The target is the Co2+/Mg2+ efflux protein ApaG from Flavobacteriales.

Target sequence: MTTALNSGIIISVDSRYEEKFSNPIAKLYLFSYGIRIENKNEGAIQLISRYWKITDSNTHEREVKGEGVIGEKPIIKPGESYTYRSSCDFTTDMGKMSGYYVMKNLESGLNFNVEIPEFSLIVPYKLN

Starting nanobody, numbered sequentially: EVQLVESGGGLVQAGGSLRLSCVASGITFSEFNGAWYRQPPGNERDWVATIVRDKIIYADSVKGRFTVSRDNAKNTLYLQMNSLEPEDTATYYCWDINDAIWGQGTLVTVSS

Folding the sequences together gives this model.
């Protein structure tokens, strides 16, 4: 699990290899990742959009940009948390993800970026 | 709220074809990672196919007969089933890998 604090927002990431949905022979390695976003600010925030940089260990890179997460633009009240899970595929047995969320401070109306800490996605048999 | 709704099941003669639809709502469908499963009467759910972005992988039992496709504008995942056999009789389920959610299923019956 990887955790970072930025702009009064704590982001925690966990990841898991999804063996049942992967096929190494076809070069499909699927991981799921869980994100926990905790609002330590005194005002409510809203997640507006996300940016991901996804790097496969064979050096291929791609980007994902989109509105919200999992079809939502959650509002996170002061002291509350929001969690979701999603997935990412790789053509090799390891890679990494990093990025940021665009958040909106609902008191000021201003947007701000919250960095997502870089995390690795490694098939468990590679960790020994 | 994430929802998956399958449709297109029915009765078909062996050798025939059917196209199943899985309409997703409450998600950004361009990021949808999904699978088709089927549950034959009295049996456990069997994996049929997986789609992750533009990569599609099939179970050996359906390879060459079934085709998965998607239409992002309609938030829909399709399963085109050709050359159907009585052994393909099952309730077919769409699975959202990201959200760990099943649809309610659509029954396909293949008569000999």
């Amino acid at each position: 699990m990887t955790t970072a604090l930025n702009s009064g927002i704590i982001i925690s990431v966990d990841s898991r290899y999804e063996e049942k949905f992967s096929n190494p022979i076809a070069k499909l390695y699927l991981f799921s990742y869980g994100i926990r976003i905790e609002n330590k600010n005194e005002g409510a925030i809203q997640l507006i959009s996300r940016y991901w940089k996804i790097t496969d260990s064979n050096t291929h890179e791609r980007e994902v940009k989109g509105e919200g997460v999992i079809g939502e633009k959650p509002i996170i009240k002061p002291g509350e948390s929001y969690t979701y899970r999603s997935s990412c595929d790789f053509t090799t047995d390891m890679g990494k993800m990093s990025g940021y969320y665009v958040m909106k401070n609902l008191e000021s109306g201003l947007n701000f970026n919250v960095e997502i800490p870089e995390f690795s996605l490694i098939v468990p048999y590679k960790l020994n | 709220e994430v929802q998956l709704v399958e449709s297109g099941g029915g009765l078909v003669q062996a050798g025939g074809s059917l196209r199943l639809s899985c309409v997703a709502s409450g998600i950004t469908f361009s990021e949808f990672n999904g699978a088709w499963y089927r549950q034959p009467p009295g049996n456990e759910r069997d994996w049929v196919a997986t789609i992750v972005r533009d990569k599609i992988i099939y179970a050996d039992s359906v390879k060459g007969r079934f085709t998965v496709s998607r239409d992002n504008a309609k938030n829909t995942l399709y399963l085109q089933m050709n050359s159907l056999e009585p052994e393909d009789t099952a309730t077919y389920y769409c699975w959202d890998i990201n959200d760990a959610i099943w649809g309610q299923g659509t029954l396909v019956t293949v008569s000999s």

All structures and binding effects here are model predictions, not experimental findings.

## Mutant 1

Problem: Would G26→A in the binder's CDR1, with I97→R in CDR3, strengthen its grip on the target?

Solution: No, the predicted grip weakens. The changes add a methyl group and a positive charge, but neither the start nor this mutant docks convincingly, so contacts cannot explain the loss.

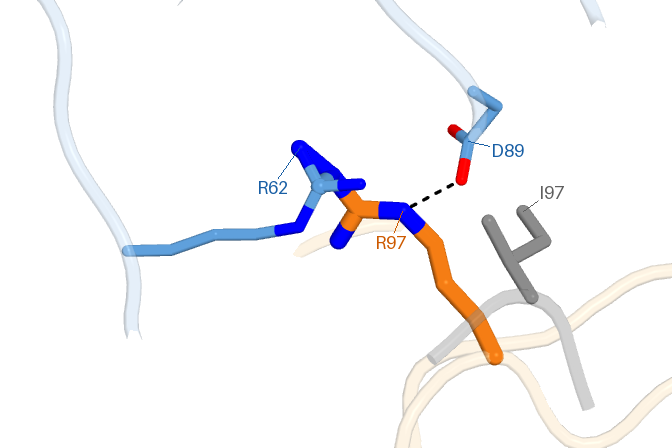
I97→R overlaid near target R62 and D89, with the old side chain gray, the new one orange and target residues blue. In every panel, a dashed line is a polar contact in that particular model; the text counts only contacts that most of the models share.

## Mutant 2

Problem: Do G26→T and E31→Q, both in CDR1, reduce affinity?

Solution: Yes, predicted affinity decreases. Threonine restricts a flexible glycine position and glutamine removes a charge, but without a reliable pose neither can be blamed.

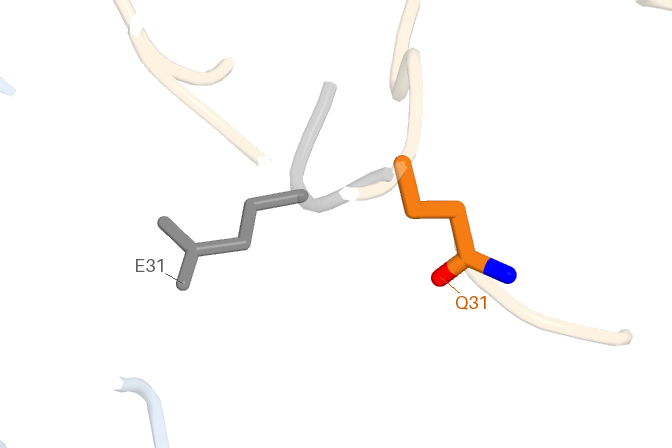
E31→Q in overlay, with no target residue close enough to draw.

## Mutant 3

Problem: Do E31→Y in CDR1 and V52→E in CDR2 weaken or strengthen the association?

Solution: They weaken it in the model. One acid becomes aromatic and another appears in place of a hydrophobic side chain. The binding position remains uncertain, as does the cause.

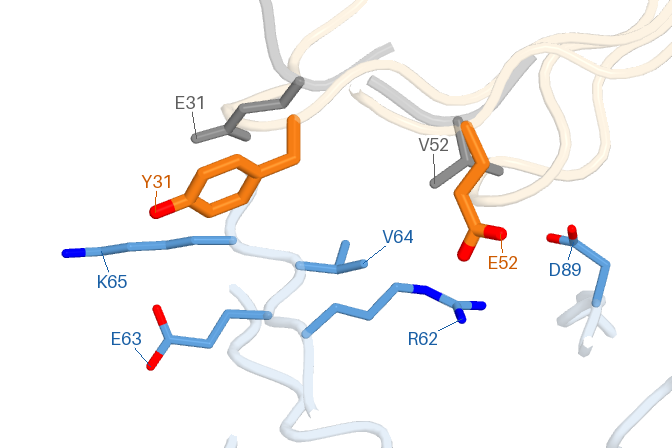
V52→E and E31→Y overlaid near target R62, E63, V64, K65 and D89.

## Mutant 4

Problem: Can you tell whether N98→H in CDR3 improves affinity?

Solution: Predicted affinity drops. An imidazole ring replaces an amide, with no trustworthy contacts to show why that hurts.

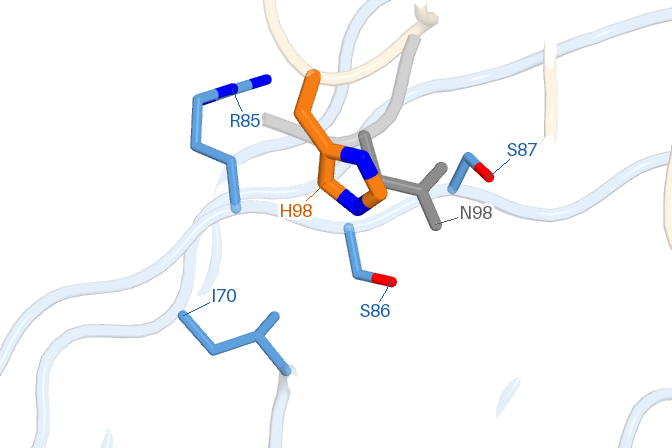
N98→H with target I70, R85, S86 and S87.

## Mutant 5

Problem: Would R53→S in CDR2 and D99→L in CDR3 tighten the grip?

Solution: No, the computed grip loosens. Removing these opposite charges leaves the pose unresolved and the loss unexplained.

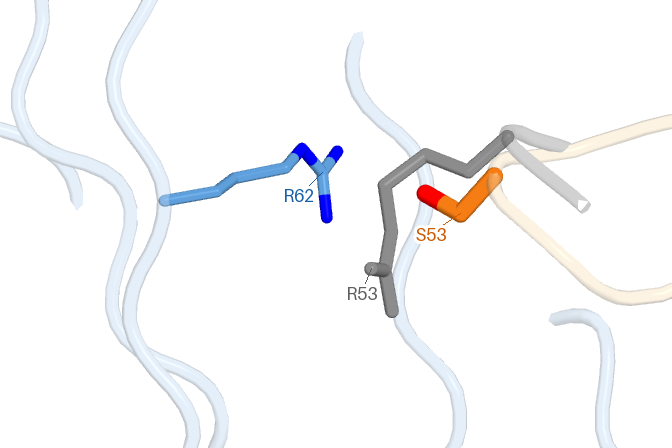
R53→S overlaid near target R62.

## Mutant 6

Problem: Do G26→L in CDR1 and I97→P in CDR3 lower affinity?

Solution: Yes, modelled affinity falls. Both changes limit backbone freedom, and proline removes a backbone NH, though there is no dependable pose in which to judge either effect.

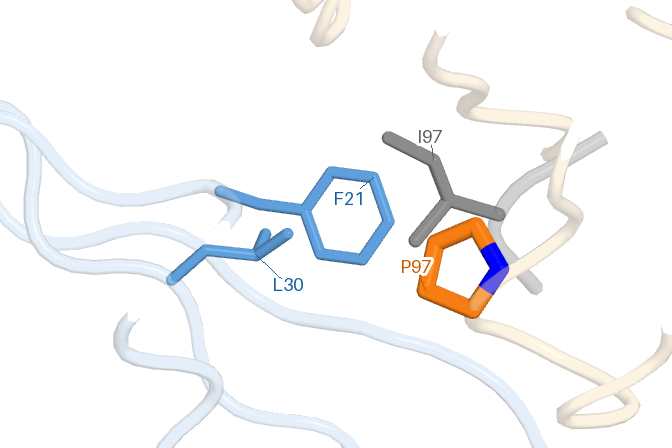
I97→P with target F21 and L30.

## Mutant 7

Problem: Does A100→M in CDR3 weaken or strengthen the association?

Solution: Neither, by prediction. The longer hydrophobic side chain does not by itself settle the binder into place, so the starting design remains the current lead.

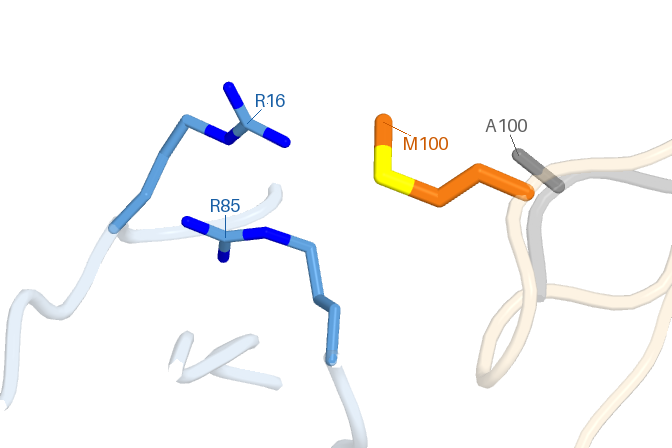
A100→M with target R16 and R85.

## Mutant 8

Problem: Does pairing I97→M with A100→M in CDR3 improve affinity?

Solution: Yes, predicted affinity improves greatly, and a well-defined pose appears. Binder M97 rests against target L30 and makes a backbone hydrogen bond to S87, while binder M100 lies against E18 and S32.

Since A100→M alone made little difference, I97→M looks decisive, though it may need its partner. Unbranched, flexible methionine plausibly fits the target's strand surface better than isoleucine. The current lead now carries both changes.

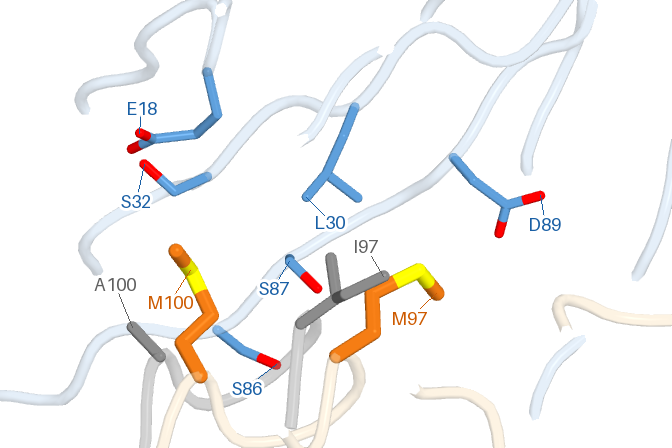
I97→M and A100→M overlaid near target E18, L30, S32, S86, S87 and D89.

## Mutant 9

Problem: Would K55→R in CDR2 strengthen the grip?

Solution: Yes, it strengthens predicted binding. Binder K55 hydrogen-bonds to the backbone of A26, in a target loop, and arginine reaches the backbone of K27 as well. The charge is unchanged, so the gain probably comes from the broad guanidinium group, which can bridge neighboring carbonyls. R55 joins the current lead.

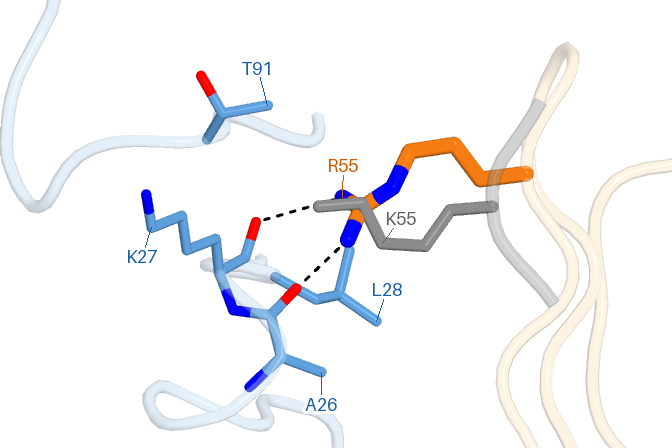
K55→R with target A26, K27, L28 and T91.

## Mutant 10

Problem: Do I56→T in CDR2 and N98→H in CDR3 reduce affinity?

Solution: No, predicted affinity increases. Binder position 56 has no lasting target contact before or after. H98 keeps asparagine's backbone hydrogen bond to target S86 and adds a backbone-to-backbone bond with S87, while binder M100 loses touch with S32.

Closer pairing with the target strand could explain the gain, but I56→T may contribute indirectly. N98→H alone hurt the starting design, so any benefit from it appears to depend on context. Both changes carry forward.

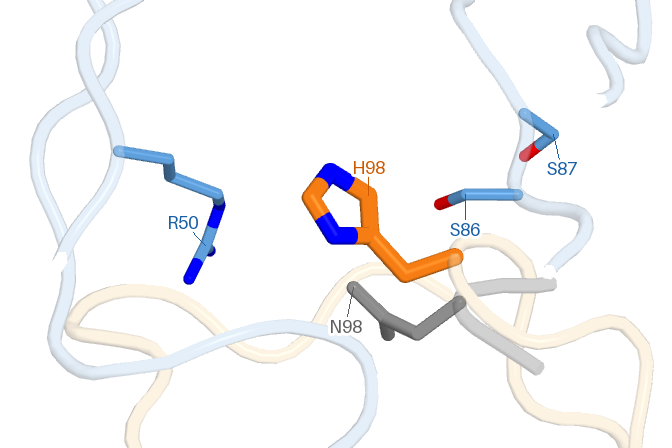
N98→H with target R50, S86 and S87.

## Mutant 11

Problem: Do R53→E in CDR2 and M97→W in CDR3 weaken or strengthen the association?

Solution: They weaken it sharply in the model, and the pose becomes unreliable. In the current lead, binder R53 forms a salt bridge with target D89 and leans on R62 despite their shared charge. Glutamate might suit R62 but would repel D89.

Binder M97 nestles against L28, L30 and D89, where a rigid indole may be too bulky. Either change could be responsible.

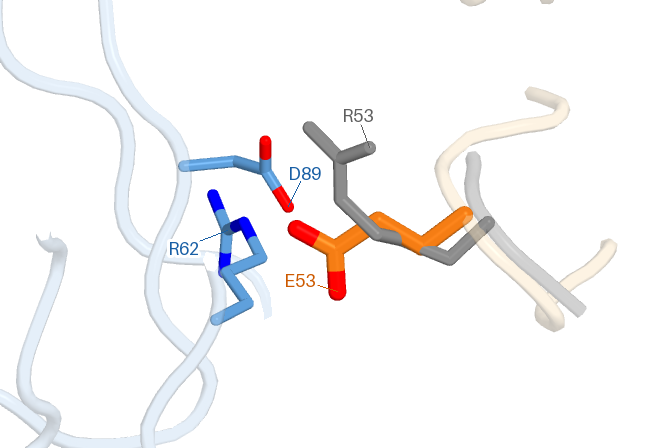
R53→E overlaid near target R62 and D89.

## Mutant 12

Problem: Can F29→Y in CDR1 and R55→E in CDR2 improve affinity?

Solution: No, predicted affinity drops steeply, and the binder no longer docks convincingly. Its F29 had no persistent target contact, whereas R55 bonded to the backbone of target A26 and K27. Glutamate cannot donate hydrogen bonds to carbonyls, making it the likelier culprit, though the changes are not separated.

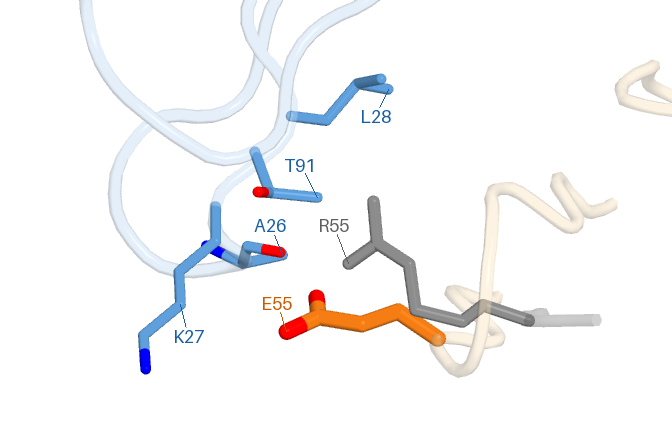
R55→E with target A26, K27, L28 and T91.

## Mutant 13

Problem: Would D99→N in CDR3 strengthen the grip?

Solution: No, predicted binding stays roughly where it was. Binder D99 sits against target I70, which asparagine only grazes, and binder M97 loses its packing against D89. Neither the charge at 99 nor these particular contacts seem essential. The current lead keeps D99.

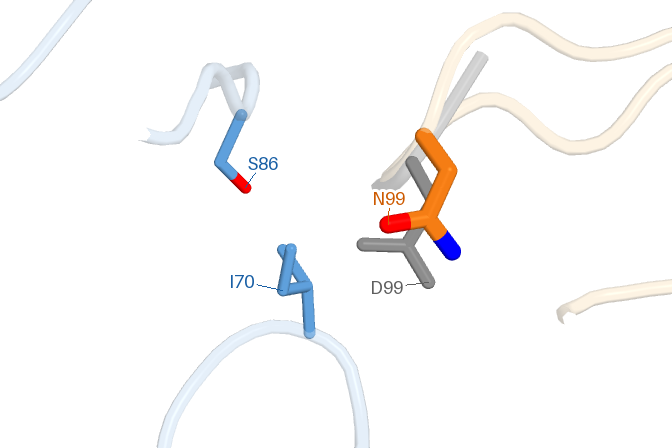
D99→N with target I70 and S86.

## Mutant 14

Problem: Do F29→Y in CDR1 and R55→M in CDR2 reduce affinity?

Solution: Yes, computed affinity decreases greatly. Binder Y29, like phenylalanine, finds no stable target contact. M55 gives up arginine's hydrogen bonds and merely brushes target A26 and L28, while binder R53 stops packing against R62.

Methionine is long but offers no side-chain donor, which suggests that this loop wants hydrogen bonds more than bulk. F29→Y is also present in mutant 12, however, so it cannot be cleared.

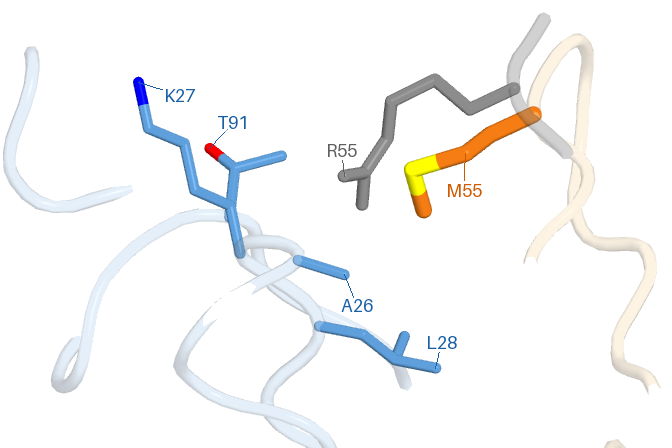
R55→M with target A26, K27, L28 and T91.

## Mutant 15

Problem: Do R53→P and R55→F, both in CDR2, weaken or strengthen the association?

Solution: They weaken it severely by prediction, leaving no credible pose. Proline cannot replace the salt bridge to target D89 and may distort the binder's loop. Phenylalanine cannot replace the hydrogen bonds to A26 and K27. Each change's share of the loss is unknown.

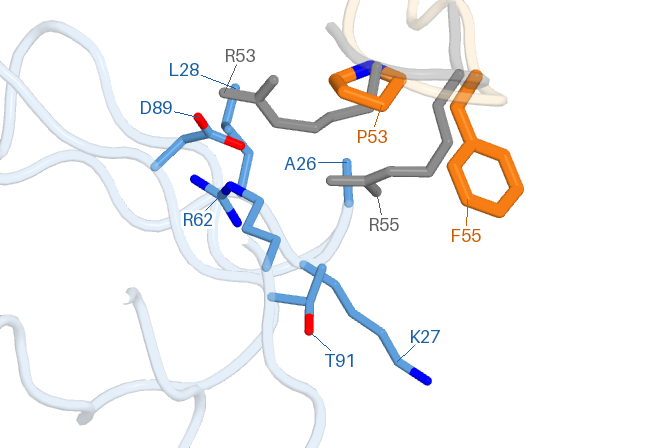
R53→P and R55→F overlaid near target A26, K27, L28, R62, D89 and T91.

## Mutant 16

Problem: Does reverting M97→I in CDR3 improve affinity?

Solution: No, predicted affinity drops. Binder I97 retains the contact with target L30 and the backbone hydrogen bond to S87, but no longer packs against L28 or D89. This single change isolates methionine's value, which probably lies in its reach and flexibility.

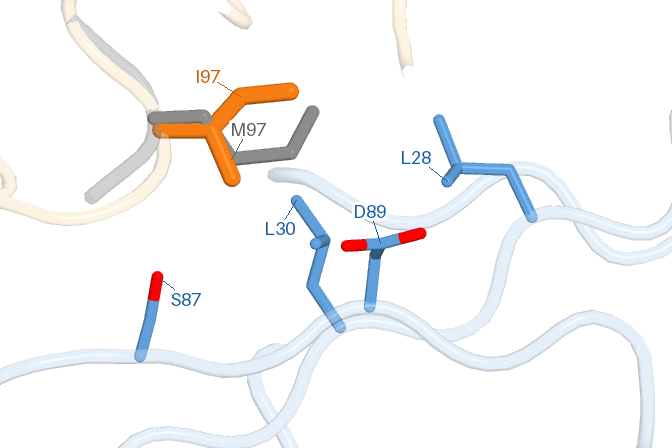
M97→I with target L28, L30, S87 and D89.

## What this target wants

The best design is mutant 10, which carries K55→R, I56→T, I97→M, N98→H and A100→M. It has a well-defined modelled interface and is predicted to bind far better than the start.

Final sequence: EVQLVESGGGLVQAGGSLRLSCVASGITFSEFNGAWYRQPPGNERDWVATIVRDRTIYADSVKGRFTVSRDNAKNTLYLQMNSLEPEDTATYYCWDMHDMIWGQGTLVTVSS

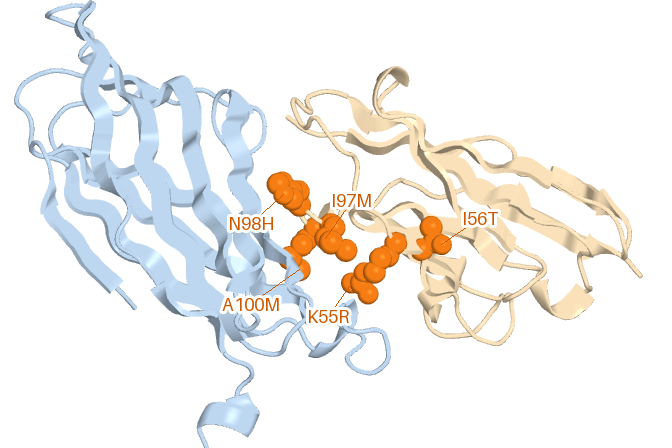
The final complex, with the target pale blue, the binder pale orange and side chains that differ from the start as orange spheres.

In CDR3, the predictions favor a flexible, unbranched hydrophobic side chain at binder position 97, covering target L28 and L30. Backbone hydrogen bonds from M97 and H98 hold the loop against the strand at target S86 and S87. Position 99, beside target I70, accepts aspartate or asparagine.

Target F21 is surrounded by binder M100 and the aromatics Y37, W95 and W102. Binder I57 covers target A26 and L28, and V52 rests on D89. The aromatics and I57 were never varied, so their importance is inferred from the structure alone.

In CDR2, the predictions favor arginine at 55, donating hydrogen bonds to the backbone of target A26 and K27, and keeping arginine at 53 to pair with D89. They argue against isoleucine at 97. Less certainly, because these changes came in pairs, they also disfavor arginine, proline or tryptophan at 97, the loss of arginine at 53, and acidic or hydrophobic side chains at 55.